The target is a CheY-like chemotaxis protein/DNA-binding XRE family transcriptional regulator.

Target sequence, which may cover only part of the protein: MLSAAELVARIRVATGDTQEGLARRLGVSYPTINSWERGRSEPHQSRRRELAEFAASLGITEELKVLVIDDDPVTAELVRAAATDVDASVVVDSALDGWEGLIKCGSMHPQVIFLDVMMPGIDGLEVARRLPQVDGLGDVQIIFVTASQSLDVLARTAEAGNAVILKPLELDALATVMSRALRGEQVA

Starting minibinder sequence: QFEEAKELLERLLEKLEEKLPPEFREELDEIMEAADEADDDESLVEVFMAYFRFANNPRPESEDQ

Backbone model:
Amino acid sequence: MLSAAELVARIRVATGDTQEGLARRLGVSYPTINSWERGRSEPHQSRRRELAEFAASLGITEELKVLVIDDDPVTAELVRAAATDVDASVVVDSALDGWEGLIKCGSMHPQVIFLDVMMPGIDGLEVARRLPQVDGLGDVQIIFVTASQSLDVLARTAEAGNAVILKPLELDALATVMSRALRGEQVA
Amino acid sequence: QFEEAKELLERLLEKLEEKLPPEFREELDEIMEAADEADDDESLVEVFMAYFRFANNPRPESEDQ
């Protein structure tokens, strides 16, 4: 599910409120809103529910957005299949090259990206390097997908990503890694 | 570069050691021993691959081990 930080940020974009303005609207203190938005605390269950209900009234979706960037379309098919075991609210989109992938990051704002390393044109490591330049993307979780057994590739993906999955892909491993990434947890 | 990759892998294993409950120790210890013994690119690649598989889906020792 969306964190309080994500909900607050999206609400403020939708309403145009400052943190102080939103605090007044919700009947909480400014430090409380700041703490939630910075990820330093979570609201109590009743406040969490009120925040989510307010967000829903603004049309803020709680879809869990996953993007697959891989020139092999079978990867997206496997990720979609794994998503059925993770959460019904998971929405998977795909891109068949790194440039299309970067464009979709800018419009979709996924929480999780499955990113193939070896692609023609711009490769996955270069895509990952450019992701911080994408406005509104936030704390995206990058799961590299690779068939490569090159030491350089393995080391660079281990350093740059939140997880690395080796091909051939297995549905239970995909579901496990996807679920942990959607919750903001590093796999290792 | 072999040395830089080995240092990175050692850091990753130390972080994993701090996070994992004791029931995962046997497989983690085997990976850490293999990392210590790795002395060429091929052996280090095998350790990275074992690390990724373990990190993605840790299996506790309670299954016949």
């Amino acid at each position: 599910m969306l964190s309080a930080a994500e909900l607050v940020a999206r609400i403020r974009v939708a309403t145009g409120d400052t943190q102080e303005g939103l605090a007044r609207r919700l009947g909480v203190s400014y430090p409380t809103i700041n703490s939630w938005e910075r990820g330093r605390s979570e609201p109590h269950q009743s406040r969490r529910r009120e925040l989510a209900e307010f967000a829903a009234s603004l049309g803020i979706t709680e879809e869990l957005k996953v993007l697959v960037i891989d020139d092999d379309p079978v990867t997206a098919e496997l990720v979609r299949a794994a998503a059925t075991d993770v959460d019904a609210s998971v929405v998977v989109d795909s891109a068949l090259d790194g440039w299309e992938g970067l464009i979709k990051c800018g419009s979709m704002h996924p929480q999780v990206i499955f990113l193939d390393v070896m692609m023609p044109g711009i490769d996955g490591l270069e895509v990952a390097r450019r992701l911080p330049q994408v406005d509104g993307l936030g704390d995206v979780q990058i799961i590299f997908v690779t068939a490569s057994q090159s030491l350089d590739v393995l080391a660079r993906t281990a350093e740059a990503g939140n997880a690395v999955i080796l091909k051939p892909l297995e549905l239970d491993a995909l579901a496990t890694v996807m679920s942990r990434a959607l919750r903001g947890e590093q796999v290792a | 570069q072999f040395e830089e990759a080995k240092e990175l892998l050692e850091r990753l294993l130390e972080k994993l050691e701090e996070k994992l409950p004791p029931e995962f120790r046997e497989e983690l210890d085997e990976i850490m021993e293999a990392a210590d013994e790795a002395d060429d690119d091929e052996s280090l690649v095998e350790v990275f691959m074992a690390y990724f598989r373990f990190a993605n889906n840790p299996r506790p020792e309670s299954e016949d081990q």

All structures and all effects on binding described here are computed rather than measured.

The first design combines K19I, D41E and F52L, and it is expected to be a much weaker binder than the starting sequence. No reliable bound structure emerges, so only the original contacts can be examined. In the binder's first helix, K19 donates a hydrogen bond to the backbone of target A188, which an isoleucine side chain cannot do. In the third helix, D41 rests against target L151, and F52 covers a hydrophobic patch formed by target L154, A158, V164 and L166. Leucine may be too small to replace that ring, but any of the three mutations could contribute, and none is kept.

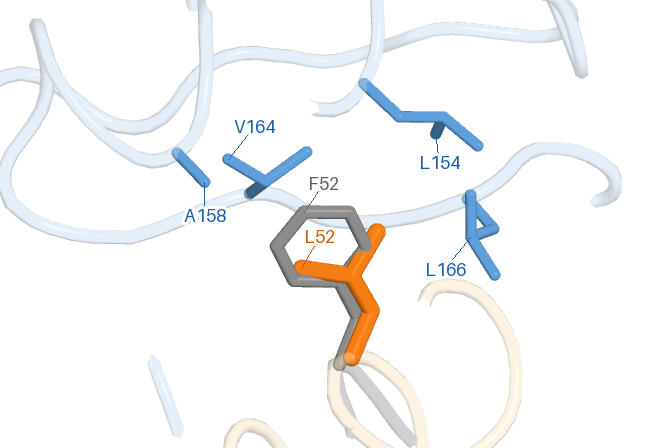
F52L and target L154, A158, V164 and L166, with the old side chain in gray, the new one in orange and the target's residues in blue. The close-ups each come from a single predicted structure, whose polar contacts are dashed; only those that persist from model to model count as bonds in the text.

With A55G, late in the third helix, predicted affinity is essentially unchanged. A55 forms a hydrogen bond through its backbone to target R180, whereas glycine only grazes R180, V187 and A188. The backbone of binder N56 takes up the bond to R180, and binder L12 gains a contact with target A158. These gains may offset the loss. The starting sequence remains the best design so far.

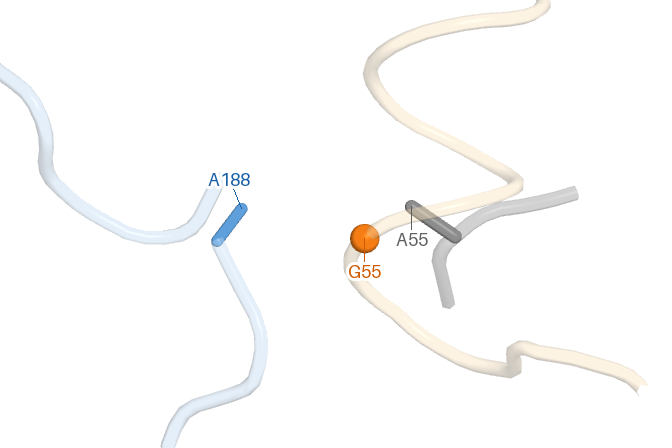
A55G, shown with target A188.

P58D, in the loop after the third helix, performs about as well in silico as the starting sequence. The proline only brushes target R180. An aspartate could in principle pair with that arginine, but it makes no lasting contact with the target. A complementary charge nearby evidently does not guarantee a salt bridge, and the mutation is dropped.

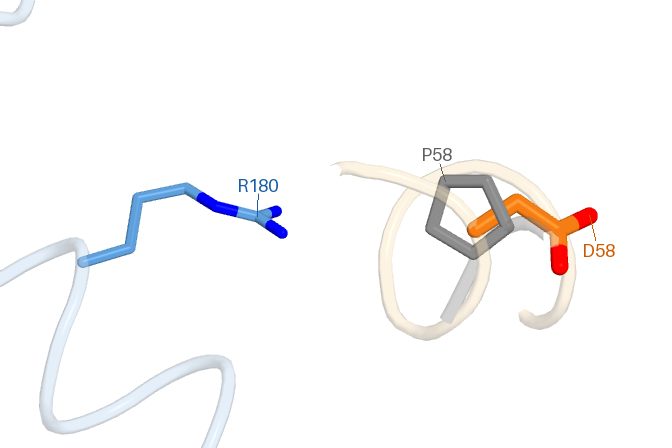
P58D, shown with target R180.

The next design carries V45A, which is predicted to stabilize the complex greatly. In the third helix, V45 lies against target Q149, L151 and L154. Alanine retains only the contact with L151, while binder M49, one turn along, now reaches L154. One interpretation is that the branched valine crowds this spot and a lone methyl group lets the neighboring side chains settle onto the target. Alanine also favors a helix more than valine does. This becomes the best design so far, and V45A is carried forward.

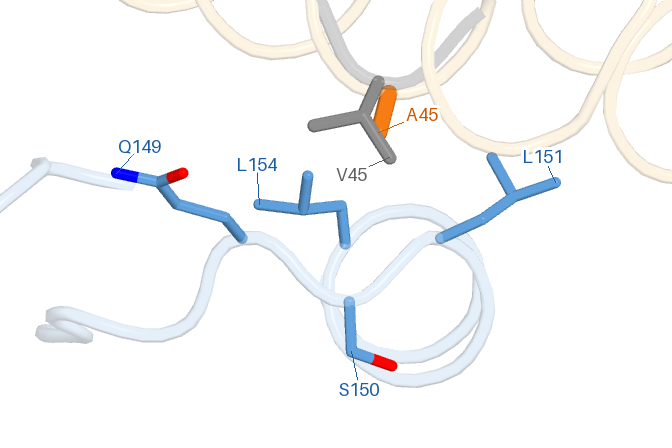
V45A, shown with target Q149, S150, L151 and L154.

Introducing L44F at the adjacent position gives a design that underperforms the V45A design in silico. Both leucine and phenylalanine pack against target L151, and binder F2 now touches that residue too. The contacts alone do not account for the decline. Since binder A5, D41, A45 and F48 also gather around L151, a rigid ring may be harder to accommodate there than leucine. L44 is retained.

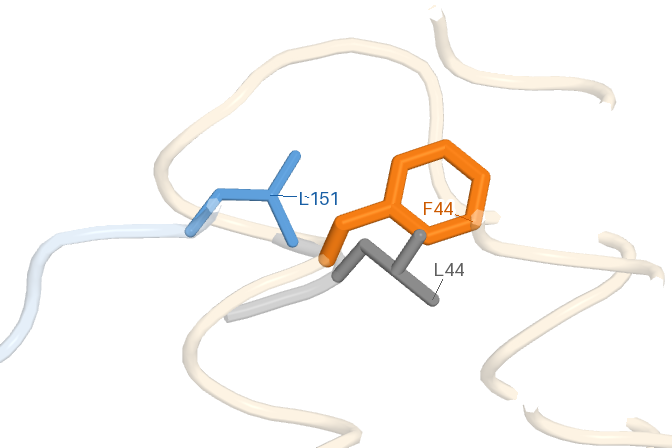
L44F, shown with target L151.

E46Q, also in the third helix, is predicted neither to stabilize nor to destabilize the complex. The glutamate has no consistent partner on the target, and the neutral glutamine only skims target Q149. The charge at this peripheral position appears to matter little, and the mutation is not adopted.

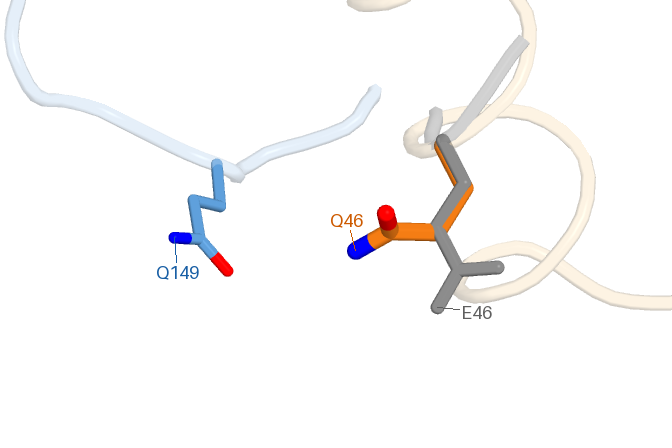
E46Q, shown with target Q149.

For K15R, in the first helix, the expected binding strength matches that of the best design so far. Neither side chain engages the target steadily. The exchange preserves the positive charge, and arginine's additional hydrogen-bonding groups find no target partner, so the lysine stays.

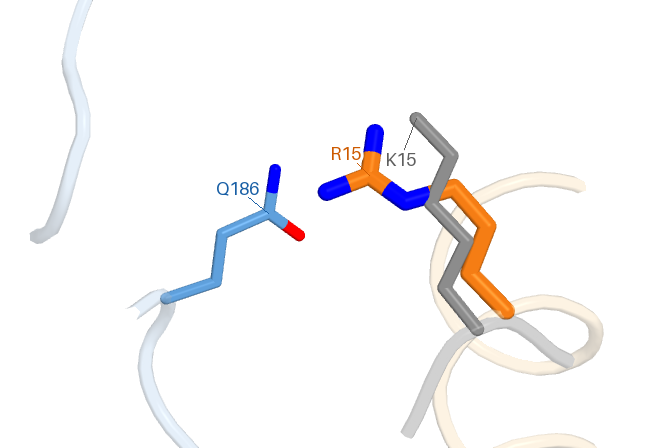
K15R, shown with target Q186.

When F24Y, I31L and P58A are made together, predicted affinity increases. Positions 24 and 31, in the second helix, have no stable target contact before or after mutation, so any effect they have is probably through the binder's own fold. In the loop, the marginal contact of P58 with target R180 becomes a hydrogen bond from the backbone of A58. Binder R59 also comes close to R180, placing like charges together.

Removing the proline ring may free the backbone to approach the arginine. Yet P58D also removes the ring and yields no such bond, so the identity of the replacement or the accompanying mutations presumably matters. The gain cannot be assigned to one change. All three join V45A in what is now the best design so far.

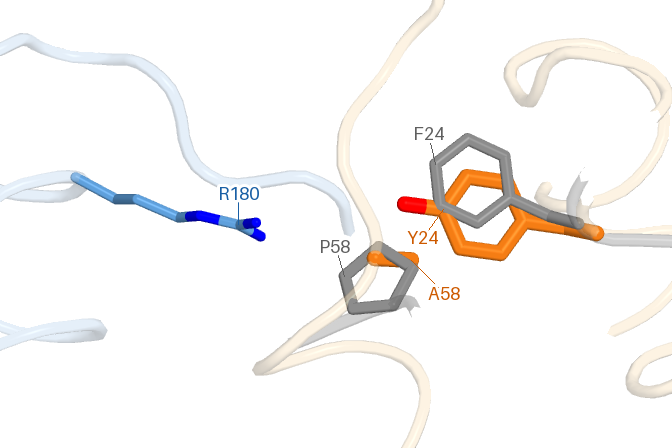
P58A and F24Y, shown with target R180 and with the old binder superimposed on the new pose.

The combination of Y51I, N56D and E63K is predicted to destabilize the complex severely. Binder N56, at the end of the third helix, hydrogen-bonds to the backbone of V164 in a target strand, packs against target V177 and bonds through its own backbone to target R180. Aspartate keeps only the bond to R180. Its carboxylate cannot donate a hydrogen bond as the asparagine amide can, and its charge is costly to bury beside a valine.

Meanwhile, Y51I removes a faint contact with target A188, and loop position 63 stays clear of the target with either charge. N56D is therefore the likeliest cause, although it is not tested alone. All three mutations are discarded.

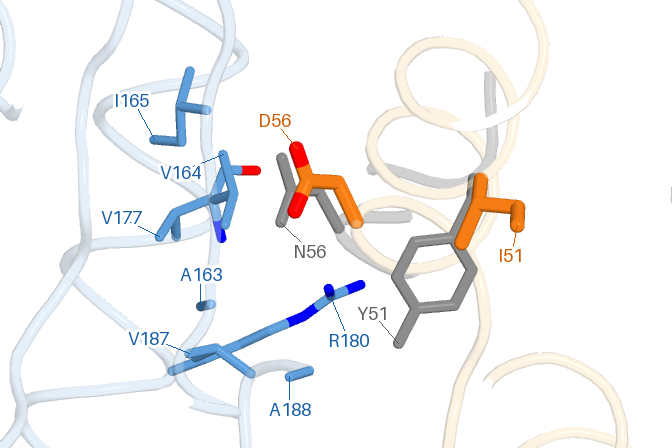
N56D and Y51I, shown with target A163, V164, I165, V177, R180, V187 and A188.

A design bearing A5N, D41N and Q65F is on a par in silico with the best design so far. In the first helix, N5 preserves the alanine's contact with target L151 and extends to A155, while binder L12 picks up target A158. N41 sits against L151 just as the aspartate does, suggesting that this contact does not need a charge. The terminal residue 65 remains unengaged as phenylalanine. The added contacts bring no net benefit, and the mutations are set aside.

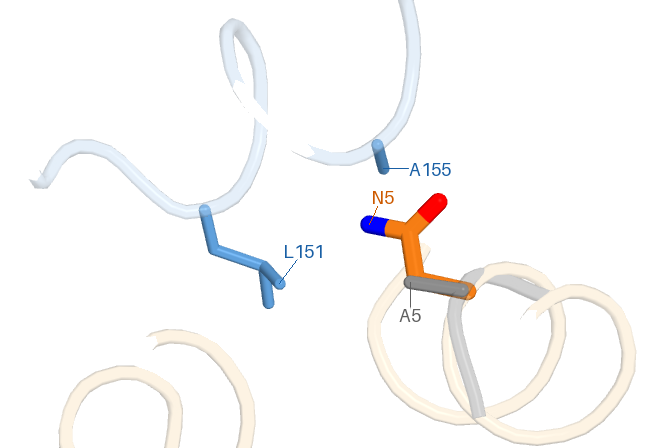
A5N, shown with target L151 and A155.

K15R is then made in the background that includes F24Y, I31L and P58A, and predicted affinity again holds steady. The arginine now lightly touches target A188, where lysine has no regular contact, and binder R59 is no longer close to target R180. Neither shift appears to count for much, and K15 is kept.

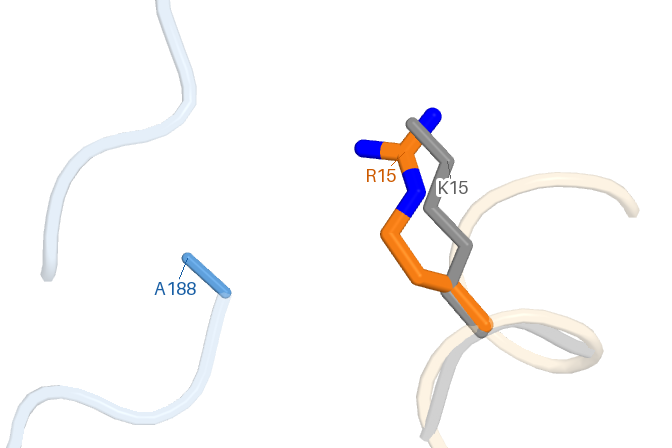
K15R, shown with target A188.

Reversing a loop charge with R59E gives a design expected to bind about as strongly as the best so far. The mutation removes the pairing of like charges with target R180, but the glutamate makes only glancing contact with that arginine. Elsewhere, binder L16 gains a contact with target V187. The apparent repulsion may cost little because water screens charges on a mobile loop. R59 remains.

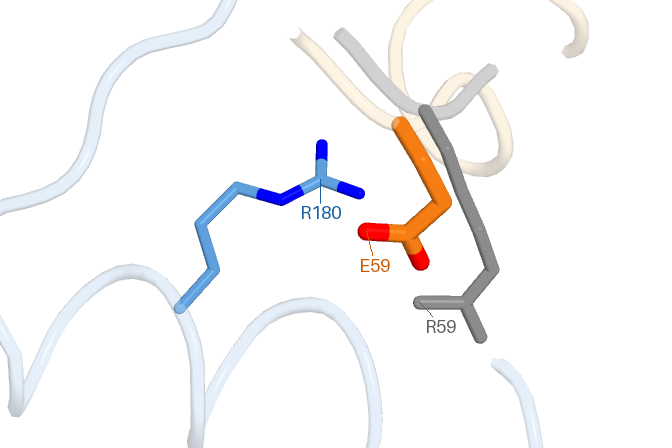
R59E, shown with target R180.

M32L, in the second helix, has no appreciable effect on the predicted stability of the complex. One hydrophobic residue replaces another at a position with no sustained target contact. Binder L16 again meets target V187, with no evident benefit, and the mutation is not carried forward.

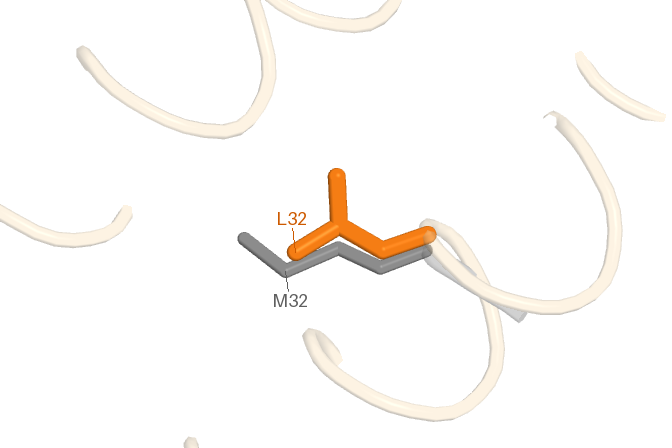
M32L, with no target residue near enough to be drawn.

With L20T, R25S and R59E together, predicted affinity decreases. This time binder E59 does form a salt bridge with target R180. However, L20T, in the loop after the first helix, loses a slight contact with target V187, and position 25 in the second helix is out of contact as either arginine or serine. Because R59E alone is neutral, suspicion falls on the other two mutations or on the combination. A smaller, polar residue at 20 could loosen the binder's own packing, and serine is a poorer helix former than arginine. The salt bridge does not rescue the design, and none of these mutations is kept.

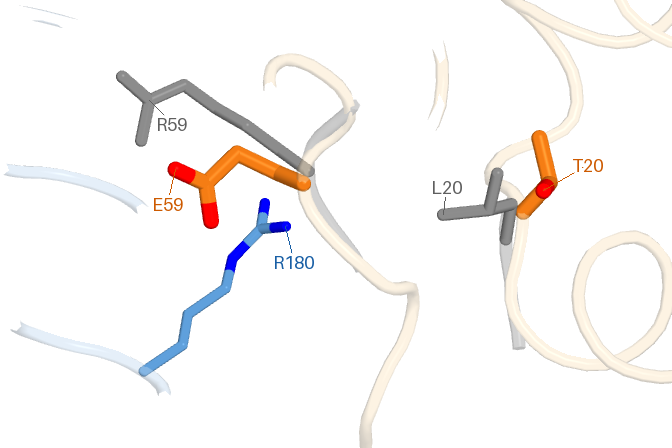
R59E and L20T, shown with target R180 and with the old binder overlaid on the new pose.

Combining K15R, D40T and E46Q leaves the design level in silico with the best so far. Position 15 and loop position 40 have no persistent target contact before or after, and Q46 once more only grazes target Q149. This agrees with the neutral results for K15R and E46Q individually, and the mutations are not retained.

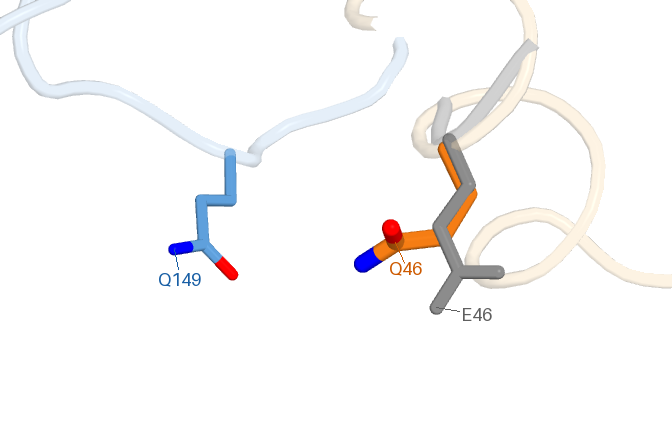
E46Q, shown with target Q149.

The best design overall carries F24Y, I31L, V45A and P58A. Its interface is modelled with confidence, and it is expected to be a much stronger binder than the starting sequence.

Final sequence: QFEEAKELLERLLEKLEEKLPPEYREELDELMEAADEADDDESLAEVFMAYFRFANNARPESEDQ

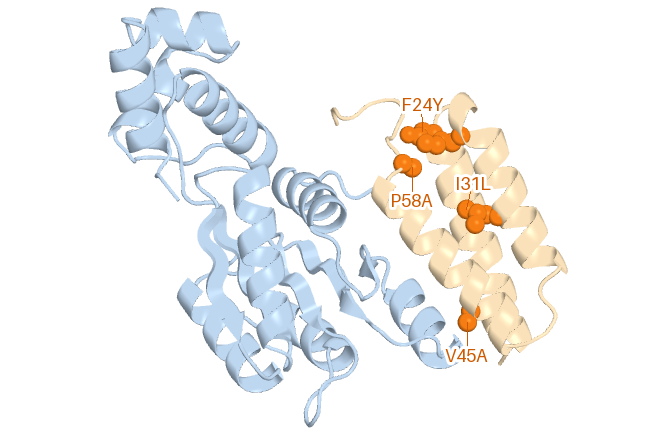
The complete final complex, with the target in pale blue, the binder in pale orange and the side chains that differ from the start as orange spheres.

The predictions favor a binder that lays a closely fitted hydrophobic helix across target L151, L154, A155, A158, V164 and L166. Binder F48, M49 and F52 supply most of this cover, with R53 against L166 and L8 against A155 and E159, although none is tested on its own. Around target L151, fit appears to matter more than bulk. Alanine at 45 gives the clearest single gain, and leucine is preferred to phenylalanine at 44, while positions 5 and 41 tolerate asparagine in the combination tried.

Beside this patch, the predictions favor keeping side chains that can donate hydrogen bonds to the target backbone: N56 to V164, and K19 to the target's tail, at V187 in the final complex. They also favor a loop whose backbone can reach target R180, as it does with A58. On the less direct evidence of combined mutations, the changes to avoid are a negative charge at 56, a smaller residue at 52, loss of the donor at 19, and small polar residues at 20 and 25. Changing peripheral charges or placing an acid near R180 brings no predicted gain in these designs.